Designing a minibinder against a PemK-like protein

The target was a PemK-like protein, or possibly one domain of it, and the binder was a helical miniprotein of 72 residues.

Target sequence: MVESKKEHKCKREIKIKAYDIVTVDFGDVPIGSEQGGIRPAVVIQNNIGNYYSPTTIVLPLTSQKKSLKQPTHVLLKSEFISALTEDSIVLGEAVRQVDKSRILDYRGKITDKKYKQQIYNAYICNIEGVSE

Starting binder sequence: GFAASLAGLPEDTANRLLVAWMREQLRRGASPKQLAEFDPALEFLVDGEDPDDPNIQAFMRILARVRRLRAQ

Predicted complex (target, then binder):
Amino acid sequence: MVESKKEHKCKREIKIKAYDIVTVDFGDVPIGSEQGGIRPAVVIQNNIGNYYSPTTIVLPLTSQKKSLKQPTHVLLKSEFISALTEDSIVLGEAVRQVDKSRILDYRGKITDKKYKQQIYNAYICNIEGVSE
Amino acid sequence: GFAASLAGLPEDTANRLLVAWMREQLRRGASPKQLAEFDPALEFLVDGEDPDDPNIQAFMRILARVRRLRAQ
Repeated sequence: MVESKKEHKCKREIKIKAYDIVTVDFGDVPIGSEQGGIRPAVVIQNNIGNYYSPTTIVLPLTSQKKSLKQPTHVLLKSEFISALTEDSIVLGEAVRQVDKSRILDYRGKITDKKYKQQIYNAYICNIEGVSE
Repeated sequence: GFAASLAGLPEDTANRLLVAWMREQLRRGASPKQLAEFDPALEFLVDGEDPDDPNIQAFMRILARVRRLRAQ
């Protein structure tokens, strides 16, 4: 029995908002230190883009131990975030634009303003500042 | 279109630009097609957000205006 074509409802029916945690397929062949495979990630694109654009912008999460002295790393404690099964580190330096078709599942969202601010800061600190 | 071009901007900047653009379209007499397109976008943008956020309040006011115009 041939299965019907794959359902595309996930990318069209899943609301993707800033600070959601989603499961992303980053692909099978990462180059160098790029994040690959299927991993959780946090959405950081604004919600206008999340509605109108075929792509979004994400920061991957890892359960591997990473230095918390690095300003691009944010520890998310799973006891405060039901979307996580274990403590995870947001990798602010590993930003990726992904087509929404790479988003496999919605896991939950970050509601704590302190975590949102930490994630924002962890991404922004990668960007060379321009002073007046 | 215009709204998609805002995807990479800081959220507050993108929200202010979209508010200004939608207000201008309404001032010029947005077509029934534009109103029908604005409604679900505005519903998405306000859904589950902080109702005390000034940008969310602006979207809510525009949504109410869109729905009034569509009811005519």

The site comprised a helical stretch of the target, N47 through Y52, and the loop residues K15, I16, K17, Q45, N46 and S53. It offered hydrophobic surface at I48, Y51 and Y52, amides at the asparagines and positive charge at the lysines. Every structure and binding effect described here was computed rather than measured. Each variant was made from the baseline, the best design up to that point, and all replacements were in the binder.

1. Binding was examined for F to L at position 44 with L to V at position 45, and the result was a large predicted loss against the baseline. In the binder's third helix, F44 had lain against target K15, K17, N47 and Y51, and L45 against target N47 and I48. The variant had no reliable pose. Both side chains became smaller, which may have left this patch underfilled.

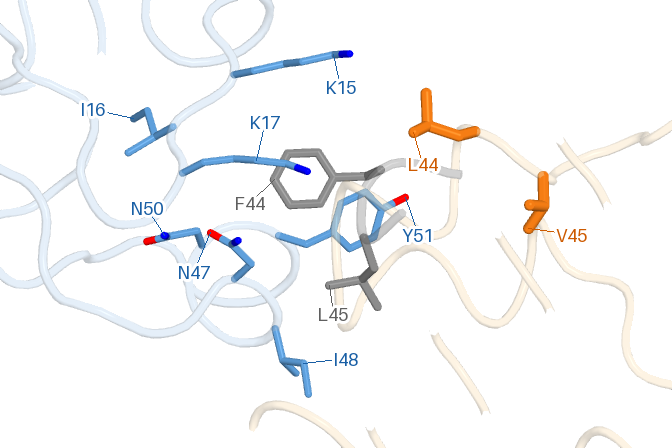
F to L at position 44 and L to V at position 45, overlaid on the baseline pose near target K17, N47, I48 and Y51, with old side chains gray, new ones orange and target residues blue. Here and below, any dashes link polar atoms that lie close in one sampled model; the text follows the consensus of the predictions, so the two can differ.

2. The predicted affinity of the variant with A to F at position 41 and L to I at position 45 came out behind the baseline's. F41, in the third helix, touched target Y51 and Y52 just as alanine had. I45 kept target N47 and made a backbone hydrogen bond to K17 but lost I48, while binder F44 picked up target N50. Isoleucine branches close to the backbone and may have lacked leucine's reach.

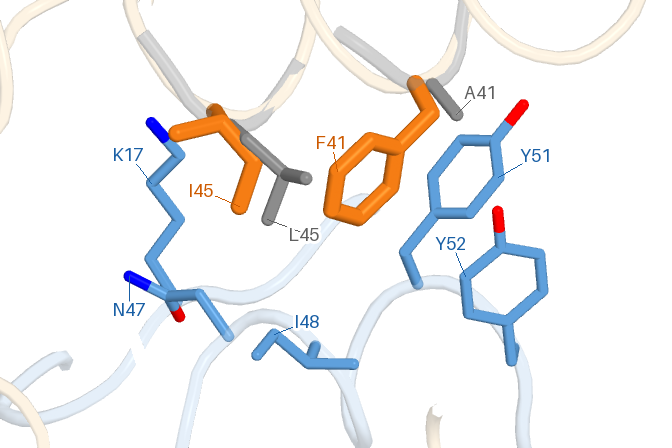
A to F at position 41 and L to I at position 45, with target N47, I48, Y51 and Y52.

3. The next variant combined A to V at position 4, M to W at position 22 and E to K at position 49. It was predicted to be much the weaker binder, and no dependable pose emerged. A4 and M22, in the first and second helices, had only grazed target Y52, whereas the loop residue E49 had formed a salt bridge with target K17. Charge repulsion was a plausible cause, as was crowding near Y52.

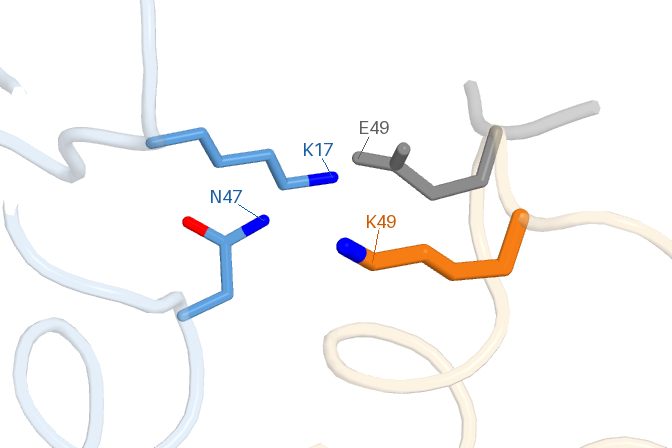
E to K at position 49, with target K17 and N47.

4. With L to Q at position 18, A to L at position 41 and D to Q at position 47, the binder was expected to bind worse. Q18 still met target I48 from the second helix, but put a polar group against a hydrocarbon. L41 retained both target tyrosines. In the binder's loop, Q47 kept the backbone hydrogen bond to target K17 but gave up aspartate's salt bridge to K15. A new hydrogen bond from binder E11 to target N47 evidently did not compensate.

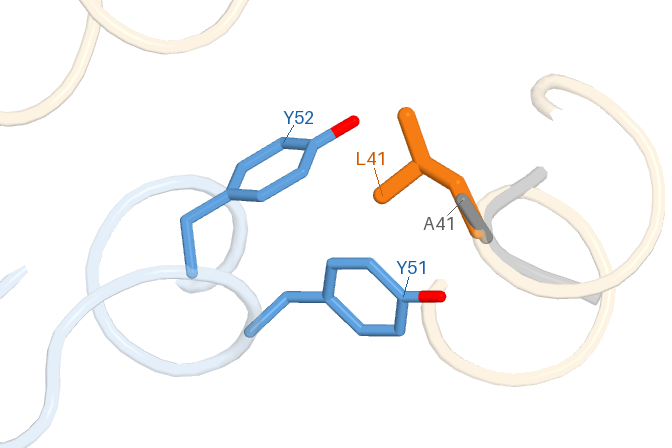
A to L at position 41, with target Y51 and Y52.

5. Here N to Y at position 15, A to H at position 41 and D to E at position 47 were examined, and predicted binding was diminished. Y15, in the second helix, turned a marginal contact with target I48 into real packing, and H41 added hydrogen bonds to target Y51 and Y52. Binder A4 and F44 also gained contacts. However, E47 lost the salt bridge to target K15 despite keeping its charge, and binder L45 came away from target I48. Those losses may have outweighed the additions.

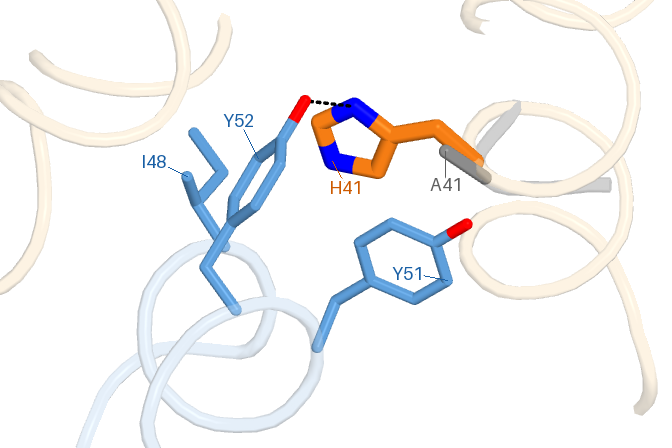
A to H at position 41, with target I48, Y51 and Y52.

6. For A to L at position 4 with M to F at position 22, the computed result was a large loss in binding. Both original residues had sat at the fringe of target Y52, and the variant could not be placed with confidence. As in variant 3, these two positions had grown together, suggesting little spare room around at least one.

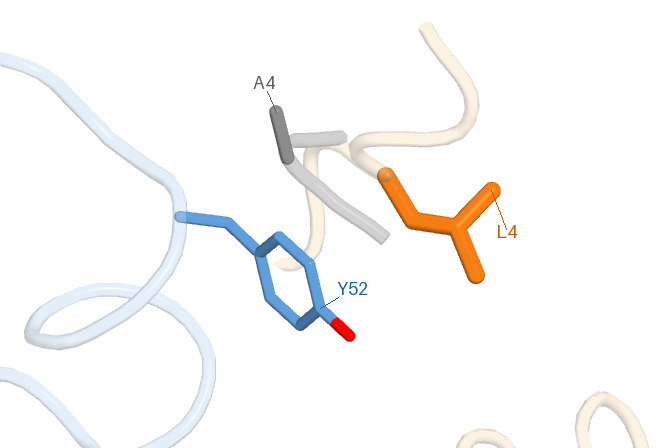
A to L at position 4, overlaid on the baseline pose beside target Y52.

7. With A to G at position 3 and N to D at position 15, modelled affinity came out far behind the baseline's. A3, in the first helix, had rested on target Y52, and N15 had brushed target I48. The variant gave no trustworthy pose, and those modest contacts did not explain so large a drop.

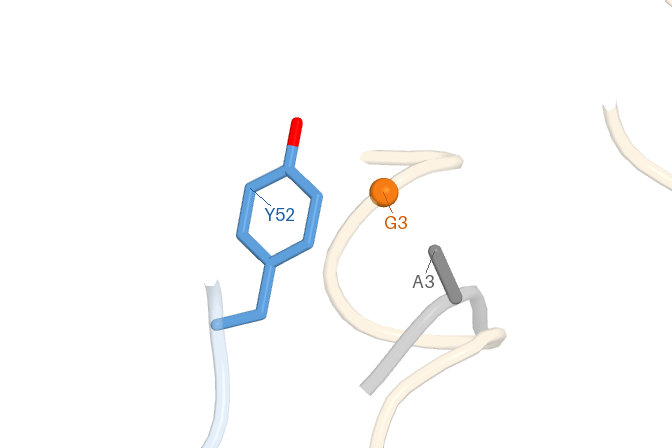
A to G at position 3, with target Y52.

8. A variant with A to G at position 3 and E to Q at position 11 was built, and it was predicted to be the stronger binder. G3 only skimmed target I48 and Y52, but binder A4 now settled on Y52, while binder A41 lost that contact. In the second helix, Q11 stayed against target N46 and added a hydrogen bond to the backbone of N47. An amide can donate a hydrogen bond where a carboxylate cannot, which may have helped, although neither replacement was tested alone. This variant became the baseline.

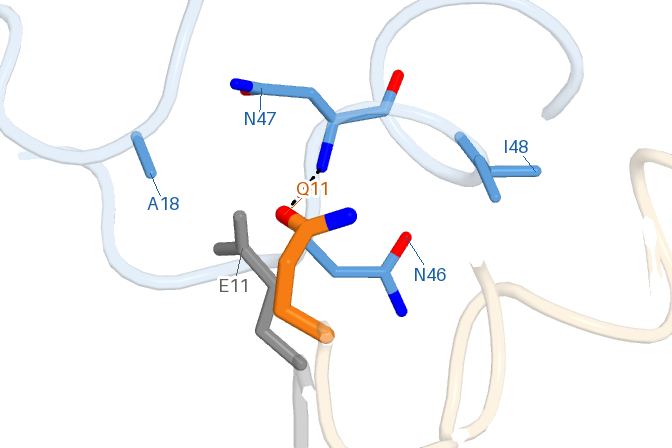
E to Q at position 11, with target N46, N47 and I48.

9. Given N to L at position 15 and F to Y at position 44, the binder was expected to bind far worse. N15 had been peripheral to target I48, but F44 had sat among target K15, K17, N47 and Y51. No convincing pose was found. Tyrosine's added hydroxyl may have fitted that enclosed spot poorly, though the leucine could also have contributed.

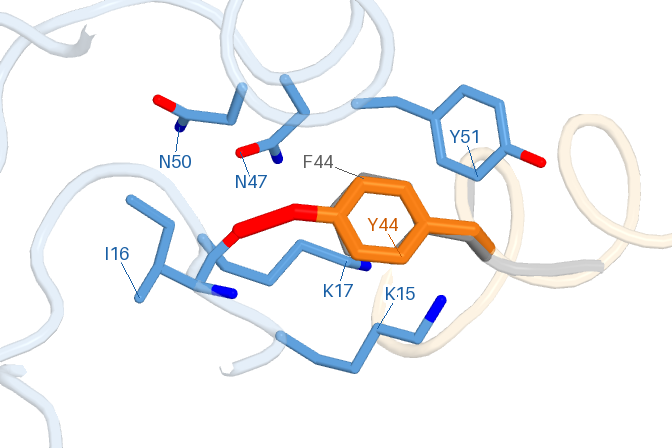
F to Y at position 44, with target K15, K17, N47 and Y51.

10. Next came G to W at position 3, Q to W at position 11 and A to Y at position 41, which sharply diminished predicted binding. Large rings displaced a glycine near target I48 and Y52, the glutamine bonded to target N47, and an alanine against target Y51. The pose became uncertain, plausibly through crowding and loss of the amide.

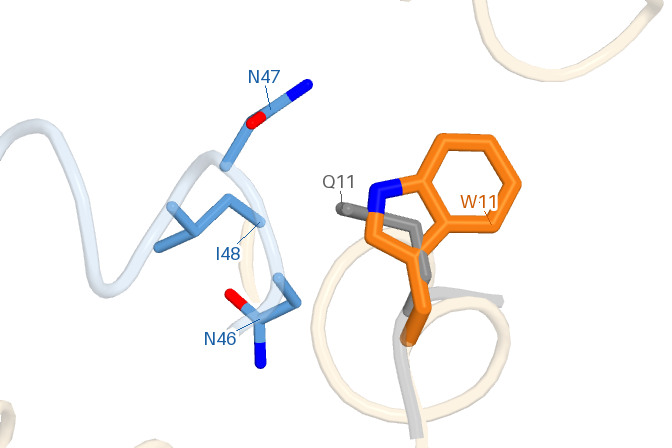
Q to W at position 11, overlaid on the baseline pose with target N46, N47 and I48.

11. The result for A to K at position 41, L to N at position 45 and D to P at position 47 was a large predicted loss, with no reliable pose. A41 had contacted target Y51, and L45 target N47 and I48, so charged and polar groups entered largely hydrophobic contacts. D47 had made a backbone hydrogen bond to target K17, which proline, rigid and lacking an amide hydrogen, might have disrupted.

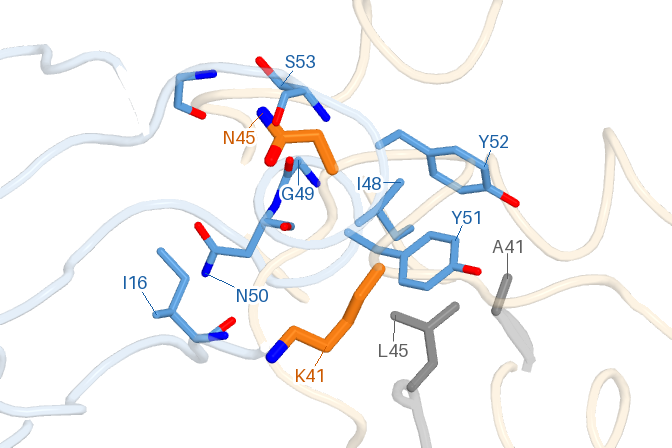
A to K at position 41 and L to N at position 45, overlaid on the baseline pose near target I48, Y51 and Y52.

12. The computed affinity of the variant with F to W at position 44 and E to R at position 49 fell far behind. W44 kept target K15, K17 and Y51, reached I16, and traded packing on N47 for a hydrogen bond to its backbone. E49 had held a salt bridge to target K17 and a hydrogen bond to N47, whereas R49 made neither and merely grazed N47. Since the tryptophan remained well engaged, the charge reversal was the likelier cause.

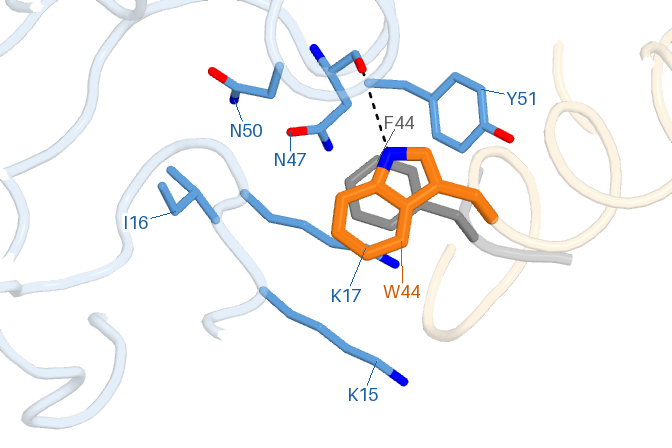
F to W at position 44, with target K15, I16, K17, N47 and Y51.

13. The variant with Q to E at position 11, A to G at position 14 and E to Q at position 49 was predicted to be a much weaker binder, and its placement was uncertain. It undid the glutamine bonded to target N47 and removed the charge paired with target K17. A14 had only lightly touched target N46 and I48, but glycine there could have loosened the second helix.

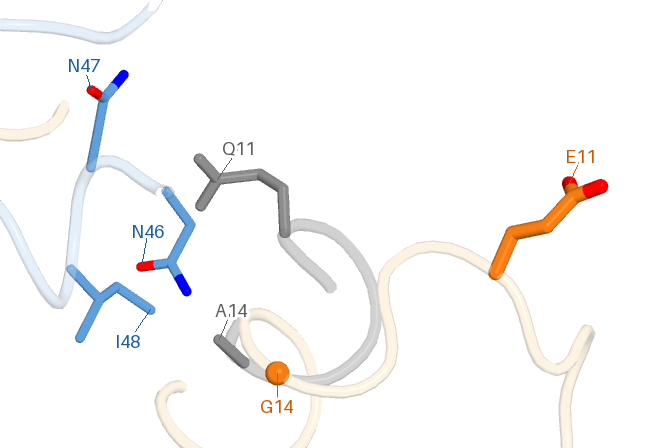
Q to E at position 11 and A to G at position 14, overlaid on the baseline pose with target N46, N47 and I48.

14. With A to L at position 41 and E to I at position 49, binding was expected to be far worse. A41 had lain against target Y51, and isoleucine could reproduce neither of E49's polar links to target K17 and N47. No dependable pose remained. L41 had been compatible with a pose in variant 4, which pointed tentatively to the missing glutamate.

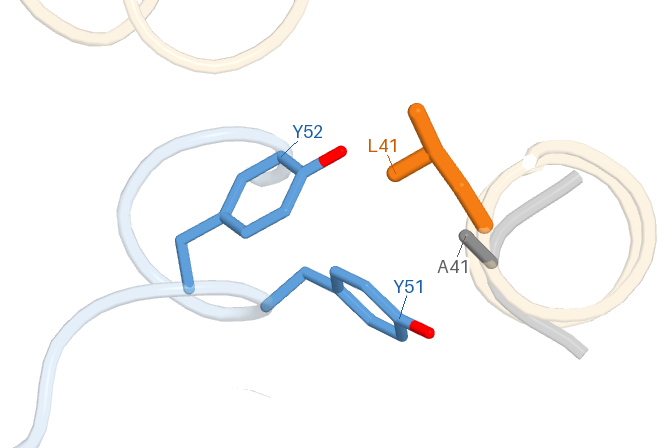
A to L at position 41, with target Y51 and Y52.

15. Here L to N at position 9 and F to L at position 59 were examined, and modelled binding dropped steeply. L9, in the first loop, had made a backbone hydrogen bond to target N46, and F59, in the fourth helix, had brushed target I48. Neither new residue held a steady contact, and the binder shifted. Its A4 left target Y52 and its L6 left N46 and I48, while its P10 met target Y120 and its L45 backbone bonded to K17. The original side chains may have braced the binder's own fold.

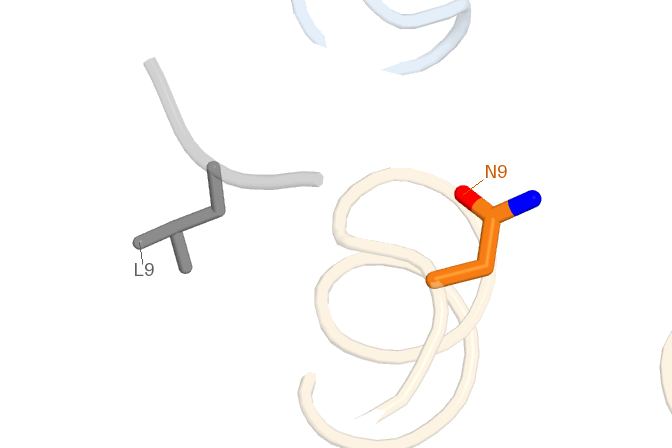
L to N at position 9, with the old binder overlaid on the new pose and no target residue near enough to draw.

16. For N to D at position 15, V to I at position 19 and M to R at position 60, the result was a predicted gain in binding, and these replacements were carried forward. D15 grazed target I48 as asparagine had. Positions 19 and 60, in the second and fourth helices, had no steady target contact before or after, so the contacts did not explain the gain. G3 and D15, which had fared badly together in variant 7, now coexisted, suggesting that their effect depended on context.

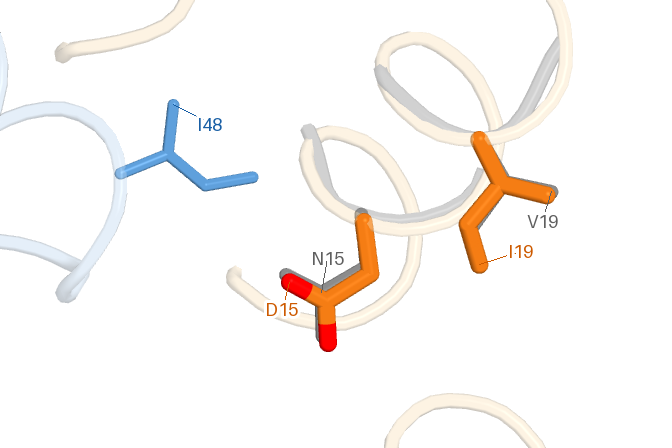
N to D at position 15 and V to I at position 19, with target I48.

17. With E to D at position 37, A to D at position 41 and E to K at position 49, predicted affinity came out far behind the baseline's, without a credible pose. E37, in the third helix, had been marginal to target Y51. The variant put a carboxylate where A41 had met target Y51 and Y52, and again swapped the partner of target K17 for a like charge. Either could have been costly.

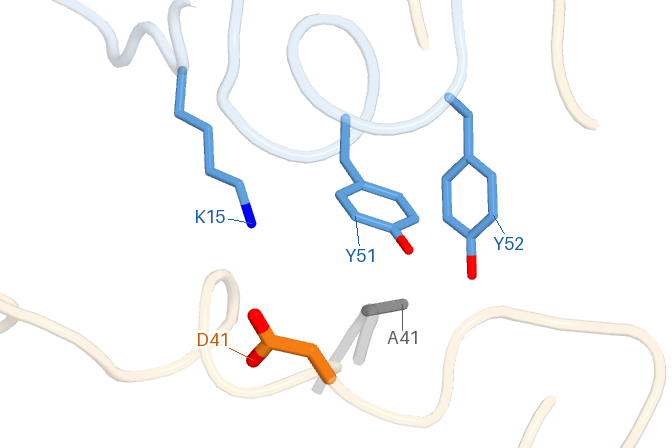
A to D at position 41, overlaid on the baseline pose with target K15, Y51 and Y52.

Variant 16 was the best design overall, with a confidently modelled interface and far better predicted binding than the start. It carried G3, Q11, D15, I19 and R60.

Final binder sequence: GFGASLAGLPQDTADRLLIAWMREQLRRGASPKQLAEFDPALEFLVDGEDPDDPNIQAFRRILARVRRLRAQ

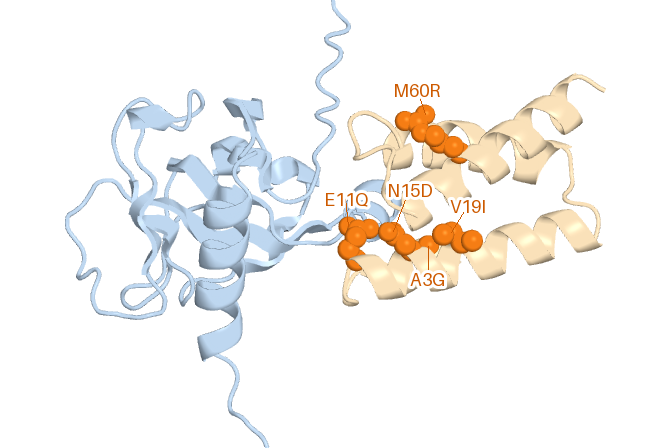
The final complex, with the target pale blue, the binder pale orange and side chains that differ from the start as orange spheres.

The predictions favored a binder that covered target I48 with L6, L18 and L45, met the target tyrosines with small side chains at positions 4 and 41, and seated F44 among target K15, K17, N47 and Y51. Around these, the backbone of binder L6, A7 and L9 hydrogen bonded to target N46, and a neutral amide at position 11 reached the backbone of target N47. Target K17 was held by the binder backbone at F44 and D47 and by a salt bridge from E49.

The clearest thing to avoid was removing that glutamate, since every variant without it was predicted to bind far worse. The predictions also disfavored variants that replaced F44, L45 or D47, enlarged A41, or added bulk at positions 4 and 22. Because replacements always came in groups, each of these preferences remained an inference.